The target is the enamine deaminase RidA from Pseudomonadota.

Target sequence: MPKTVLNPDSVFDSRQYGFSQAAIVTGQRRLLLSGQVGVDASERTVGPGLQAQTEAALDNIERVLAAADARLEQVVMLRIYICEAARDEQDVIADALRRRFPTDPPPSSWIIVSGLSLPEWLIEIEAEAIFD

Starting binder: SDRAEAERAARLLREFYDERGAFGEDDELEIEAEKESDGVYEARGVAIEVRSNGRRVTVEWNATIRVEGDEIVSLAQEVIRISR

A model of the two together, with the target as the first chain:
Amino acid sequence: MPKTVLNPDSVFDSRQYGFSQAAIVTGQRRLLLSGQVGVDASERTVGPGLQAQTEAALDNIERVLAAADARLEQVVMLRIYICEAARDEQDVIADALRRRFPTDPPPSSWIIVSGLSLPEWLIEIEAEAIFD
Amino acid sequence: SDRAEAERAARLLREFYDERGAFGEDDELEIEAEKESDGVYEARGVAIEVRSNGRRVTVEWNATIRVEGDEIVSLAQEVIRISR
Repeated sequence: MPKTVLNPDSVFDSRQYGFSQAAIVTGQRRLLLSGQVGVDASERTVGPGLQAQTEAALDNIERVLAAADARLEQVVMLRIYICEAARDEQDVIADALRRRFPTDPPPSSWIIVSGLSLPEWLIEIEAEAIFD
Repeated sequence: SDRAEAERAARLLREFYDERGAFGEDDELEIEAEKESDGVYEARGVAIEVRSNGRRVTVEWNATIRVEGDEIVSLAQEVIRISR
């Protein structure tokens, strides 16, 4: 098991938004991924809205993990950067995380930023994984 | 004609989004384009995205499209507004 999640009753239940409050991790190899945005393999933004870009960013994380023979269940941390224009659409992110991580969701931080490297990008997701 | 070429560019953009799952079955999508120069088109899009809880969100954007043959070879997009 790559992680043991913690969701103590002394803090709010973040699983309603698709993330855990903490994870204890064990493993020999640590994979650090570059932040992923909602683009295809030719760096074309897949759609104008947050939903399409969130799904594509997670798909890209899965593709990068696969290059190391890793899977989403081995993700132990997410850092999510959300452009101001999409700040009120965070339910989209919660829905996606609940689907992609139905058990033992990794901890995450969600930060509103004024912009990403291109103005059309609404979300960037930085991931870390641990596995043997 | 310029209009026919622009309408074709808009169809190519819709196909681009469809192939990538950009919009769900309940979403509404309108794209209008104008020719700017040979192979270059400016598009304006409006979509109504329907969330799982039934909430509707309007996304408005512009796109600059370069087309060669039947392919979009360059696509730049800019979100104008996301609103309820």

All structures and binding effects described here were computed rather than measured.

## Trial 1: Val59

The first edit changed valine 59 to leucine on the binder's third strand, where the valine rested against the target's Pro48. This was predicted to be helpful, and the variant became the parent, the design on which further edits were made.

Leu59 kept Pro48 and also reached the target's Gly49, while the binder's Phe16 lost contact with Thr45. The extra carbon probably let it cover more of this proline-glycine stretch of loop.

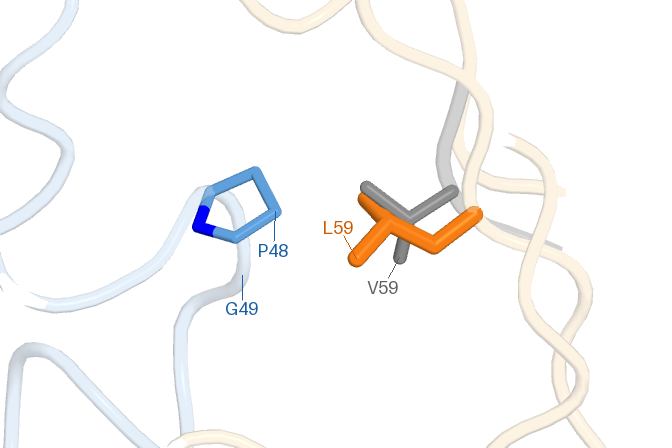
Valine 59 to leucine beside Pro48 and Gly49, with the old side chain gray, the new one orange and target residues blue. These views use one predicted model apiece and draw its polar contacts as dashes; the discussion ignores those that don't recur across predictions.

## Trial 2: Gln77

On the binder's fourth strand, glutamine 77 was changed to tyrosine. The glutamine hydrogen-bonded to the backbone of the target's Thr45 and lay against Glu120, which it also bonded through its own backbone. The edit was predicted to be harmless, but with no gain it was dropped.

Tyr77 kept the Thr45 bond and touched Thr45, Pro48 and Glu120, but the backbone bond to Glu120 disappeared. Better packing may have been offset by that loss.

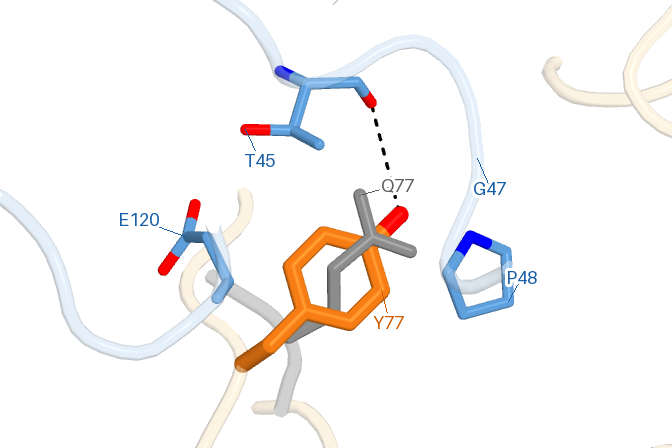
Glutamine 77 to tyrosine, with the target's Thr45, Gly47, Pro48 and Glu120.

## Trial 3: Gln77

Next came glutamine 77 to histidine, replacing the same link to the target's Thr45 and Glu120. The prediction was that it would help, and His77 joined Leu59 in the parent.

The histidine gave up the Thr45 hydrogen bond but nestled against Thr45, Gly47, Pro48 and Glu120. It kept the backbone bond to Glu120 and added another from its side chain. A small polar ring seems to offer packing like tyrosine's while also satisfying the carboxylate.

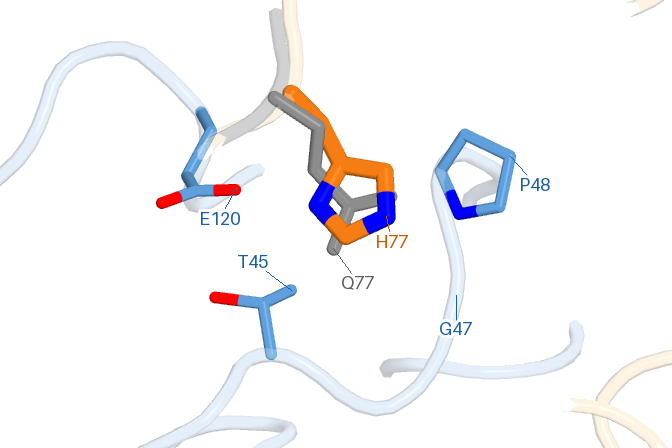
Glutamine 77 to histidine, with the target's Thr45, Gly47, Pro48 and Glu120.

## Trial 4: Ala22 and Arg55

This trial paired alanine 22 to valine with arginine 55 to serine. Ala22, in a binder loop, grazed the target's Val46, Gly47 and Ala52, while Arg55, on the third strand, formed a salt bridge with Asp91. Together the edits were predicted to be harmful, and neither was kept.

Val22 pressed against Gly47 and Ala52, and Ser55 made no lasting contact. Crowding or the missing salt bridge could have been responsible, and this trial alone could not separate them.

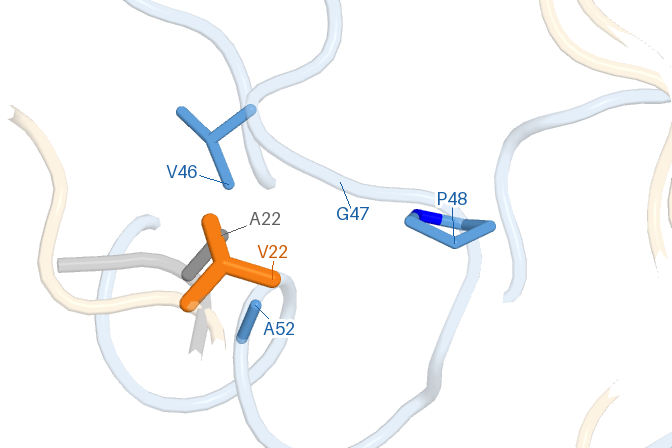
Alanine 22 to valine, with the target's Val46, Gly47, Pro48 and Ala52.

## Trial 5: Ile82

Near the end of the fourth strand, isoleucine 82 to leucine altered a residue that leaned on the target's Glu89. Predicted binding stayed about the same, so the parent kept its isoleucine.

Leu82 touched Ala86 as well as Glu89, whose salt bridge partner on the binder switched from Arg84 to Arg55. Two similarly sized hydrophobic side chains apparently served equally well.

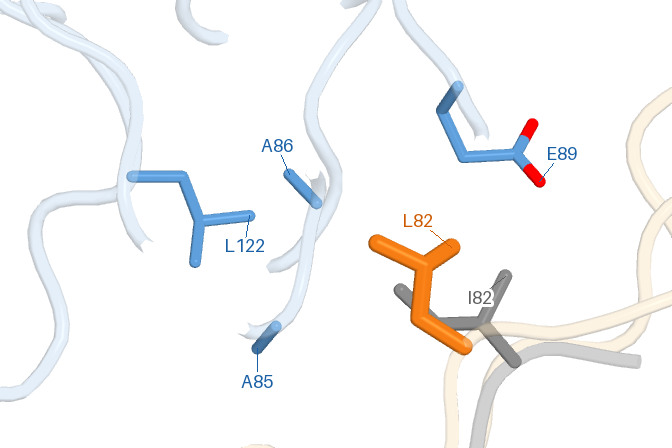
Isoleucine 82 to leucine, with the target's Ala85, Ala86, Glu89 and Leu122.

## Trial 6: Phe16 and Ala22

Phenylalanine 16 to valine was combined with alanine 22 to glutamine. Phe16, on the binder's first helix, lay against the target's Arg44 and Val46, and Ala22 sat at the edge of Val46, Gly47 and Ala52. The pair was predicted to be very harmful and was discarded.

The variant had no reliably modelled binding position, so its contacts could not be read. Removing a broad ring, adding bulk at position 22, or both may have unsettled it.

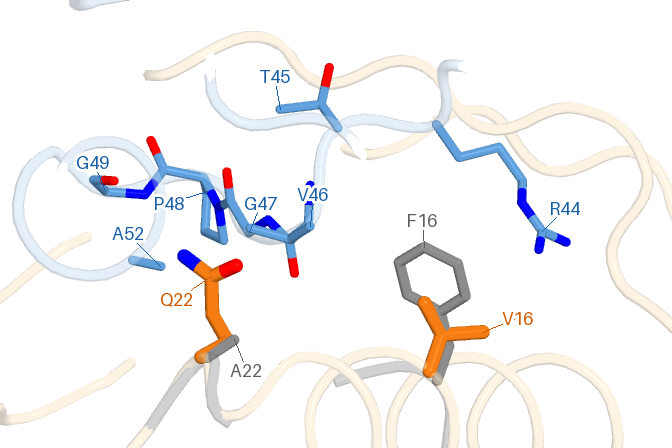
Phenylalanine 16 to valine and alanine 22 to glutamine, laid onto the parent's pose beside target residues Arg44 to Gly49 and Ala52.

## Trial 7: Arg55

Here arginine 55 to serine was tried alone, replacing the binder residue paired with the target's Asp91. It came out as harmless in the prediction, and the parent was unchanged.

Ser55 had no stable contact with the target, so the salt bridge looked dispensable, as solvent-exposed ion pairs often are. This pointed to Val22 as the likely problem in trial 4, perhaps because that spot has little room beyond a methyl group.

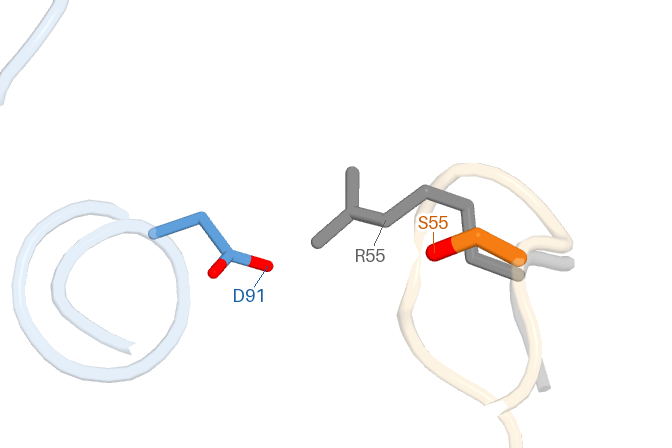
Arginine 55 to serine, with the target's Asp91.

## Trial 8: Phe16

Phenylalanine 16 to tryptophan enlarged the binder's ring against the target's Arg44 and Val46. The edit was predicted to be harmful and was left behind.

Trp16 touched both residues and added Thr45, but the backbone hydrogen bond from the binder's Ile72 to Arg44 was lost. The larger ring may have nudged the target loop away from that strand, costing more than the new contact returned.

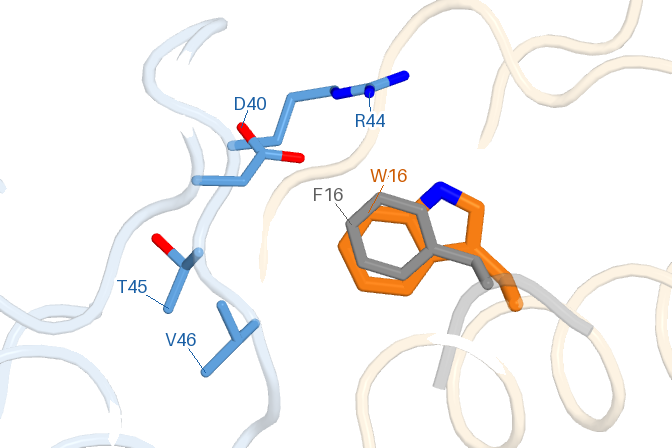
Phenylalanine 16 to tryptophan, with the target's Asp40, Arg44, Thr45 and Val46.

## Trial 9: Arg55

Arginine 55 to threonine put a short, branched side chain in place of the partner of the target's Asp91. No real change in binding was predicted, and the arginine stayed.

Like serine, Thr55 did not engage the target, a second sign that this salt bridge contributed little.

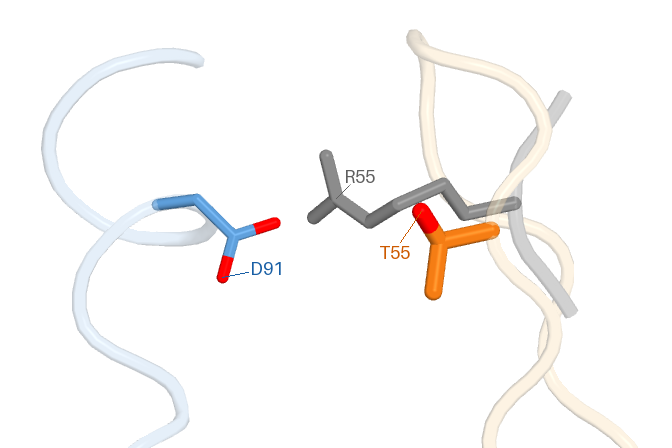
Arginine 55 to threonine, with the target's Asp91.

## Trial 10: Glu71

On the fourth strand, glutamate 71 to glutamine neutralized a binder residue that only brushed the target's Arg44. This was predicted to be harmless, though not an improvement to carry forward.

Gln71 made no persistent contact. The attraction between the opposite charges was probably too loose to matter much.

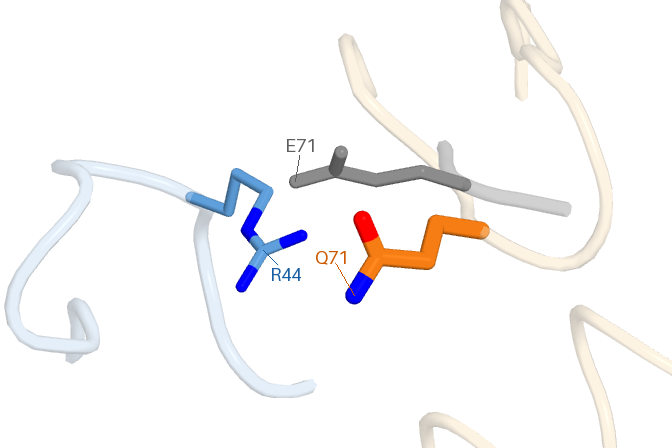
Glutamate 71 to glutamine, with the target's Arg44.

## Trial 11: Arg84

At the binder's C-terminus, arginine 84 was changed to lysine. The arginine hydrogen-bonded to the backbone of the target's Asp88 and formed salt bridges with Glu89 and Asp91. The predicted effect was neutral, and the parent remained as it was.

Lys84 held none of those contacts steadily. Chain ends tend to be mobile, which may explain why such a well-connected residue was replaceable.

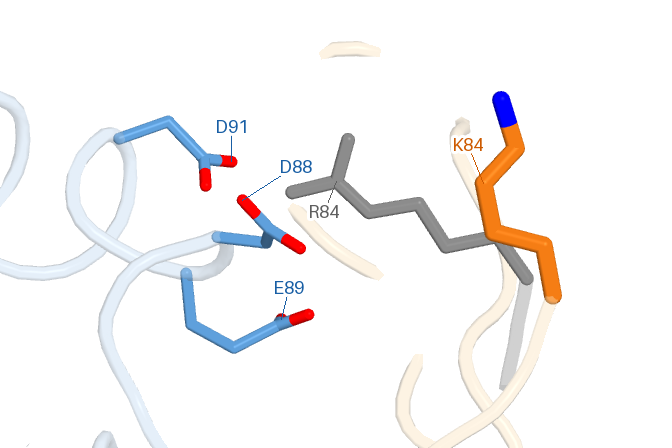
Arginine 84 to lysine, with the target's Asp88, Glu89 and Asp91.

## Trial 12: Val79 and Arg84

Valine 79 to isoleucine was made alongside arginine 84 to tyrosine. Val79, on the fourth strand, just reached the target's Pro48, while Arg84 bonded to Asp88, Glu89 and Asp91. The combination was predicted to be harmless but no better, and it was set aside.

Ile79 settled against Pro48, and Tyr84 lay on Asp88 and Glu89 without the arginine's bonds. Either both edits mattered little or their effects cancelled.

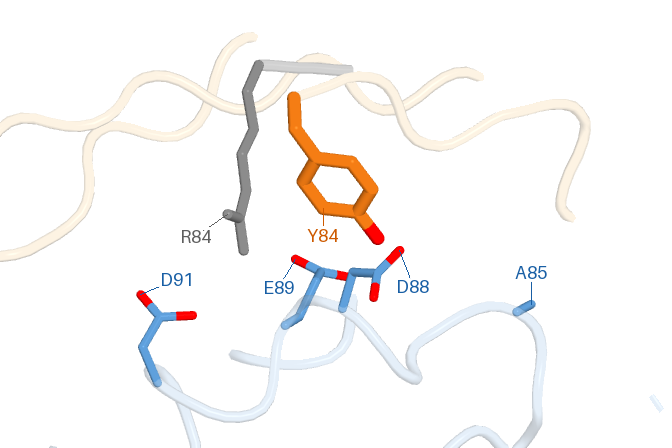
Arginine 84 to tyrosine, with the target's Ala85, Asp88, Glu89 and Asp91.

## Trial 13: Leu59 and Arg84

This trial joined leucine 59 to serine with arginine 84 to phenylalanine. Leu59 covered the target's Pro48, and Arg84 faced the acidic Asp88, Glu89 and Asp91. Predicted binding fell sharply, and both edits were rejected.

Ser59 lost touch with the target, while Phe84 lay on Asp88 and Glu89 much as tyrosine had. Since position 84 had tolerated other changes, uncovering Pro48 was the likelier cause, although neither edit was tested alone.

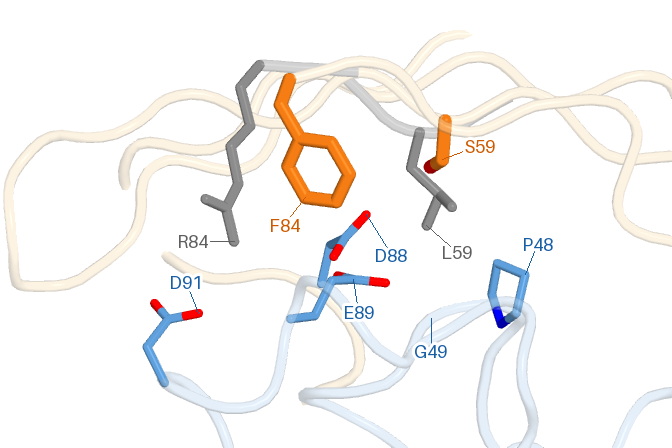
Leucine 59 to serine and arginine 84 to phenylalanine, with the target's Pro48, Gly49, Asp88, Glu89 and Asp91.

## Trial 14: Leu75

Leucine 75 to phenylalanine changed a fourth-strand residue in only faint contact with the target's Thr45 and Glu120. It was predicted to be very harmful, so the leucine was retained.

Phe75 rested against Arg44 and Thr45, and these added contacts do not explain the loss. One possibility is that the rigid ring interfered with how the target loop sat on the binder.

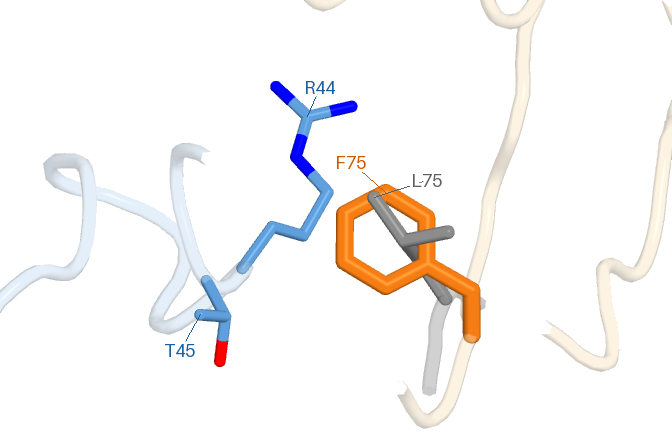
Leucine 75 to phenylalanine, with the target's Arg44 and Thr45.

## Trial 15: Phe16

With phenylalanine 16 to leucine, the binder's ring against the target's Arg44 and Val46 gave way to a smaller aliphatic group. The prediction marked this as severely harmful, and Phe16 stayed.

Leu16 kept no firm contact, and a new hydrogen bond from the binder's Arg20 to the Thr45 backbone evidently did not compensate. With tryptophan also unfavorable, this site seemed to need the size and flat shape of phenylalanine.

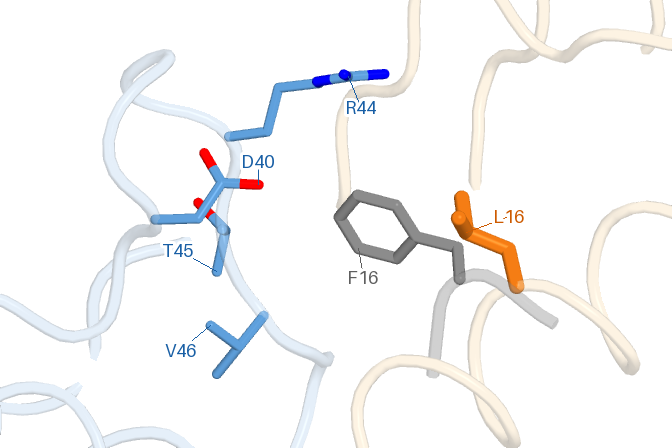
Phenylalanine 16 to leucine, with the target's Asp40, Arg44, Thr45 and Val46.

## Trial 16: Ala76 and Ile82

Two edits fell on the fourth strand: alanine 76 to glutamine and isoleucine 82 to methionine. Ala76 skimmed the target's Glu120, and Ile82 leaned on Glu89. The pair was predicted to be helpful, and both edits entered the parent.

Gln76 still hardly reached Glu120. Met82 touched Ala86 and Glu89, and the binder's Arg84 lost its salt bridge to Glu89. Flexible methionine may fit this patch better, but leucine had reached the same residues without benefit. The contacts therefore leave the gain unexplained, and neither edit can be credited alone.

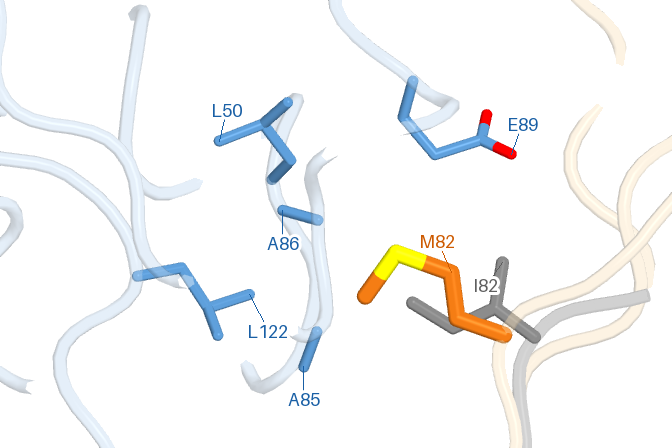
Isoleucine 82 to methionine, with the target's Leu50, Ala85, Ala86, Glu89 and Leu122.

## What this target wants

The best design carried Leu59, Gln76, His77 and Met82, and was predicted to bind far better than the starting binder, with a confidently modelled interface.

Final binder: SDRAEAERAARLLREFYDERGAFGEDDELEIEAEKESDGVYEARGVAIEVRSNGRRVTLEWNATIRVEGDEIVSLQHEVIRMSR

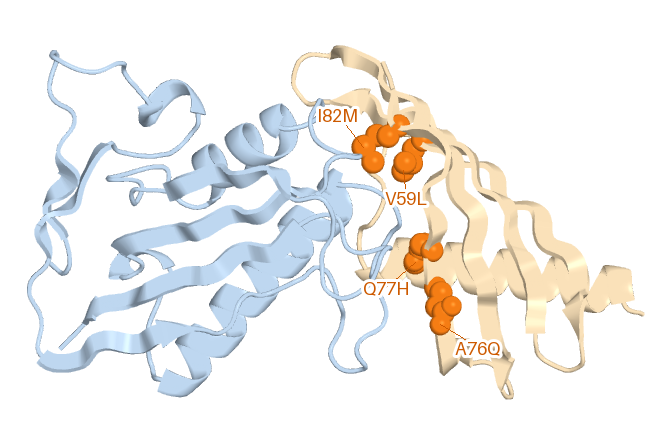
The final complex, with the target pale blue, the binder pale orange and side chains that differ from the start as orange spheres.

The predictions favor a close fit around the target loop from Arg44 to Gly49. On the binder, that means phenylalanine at 16 against Arg44 and Val46, leucine at 59 over Pro48 and Gly49, and histidine at 77, packing on the loop while hydrogen-bonding to Glu120. The binder's Tyr17, Phe23 and Trp61 also surround Pro48, and Ile72 bonds to Arg44 through its backbone, though none of these was varied. Methionine at 82, against the target's Ala86 and Glu89, is favored as a pair with glutamine at 76.

The binder's charged residues at 55, 71 and 84 appear individually replaceable, despite the polar contacts they can make. The predictions argue against a larger or smaller residue at 16 and phenylalanine at 75 and, less certainly, against added bulk at 22 or a small polar residue at 59. Around this loop, extra contact was predicted to pay only when the side chain also seemed to suit the space.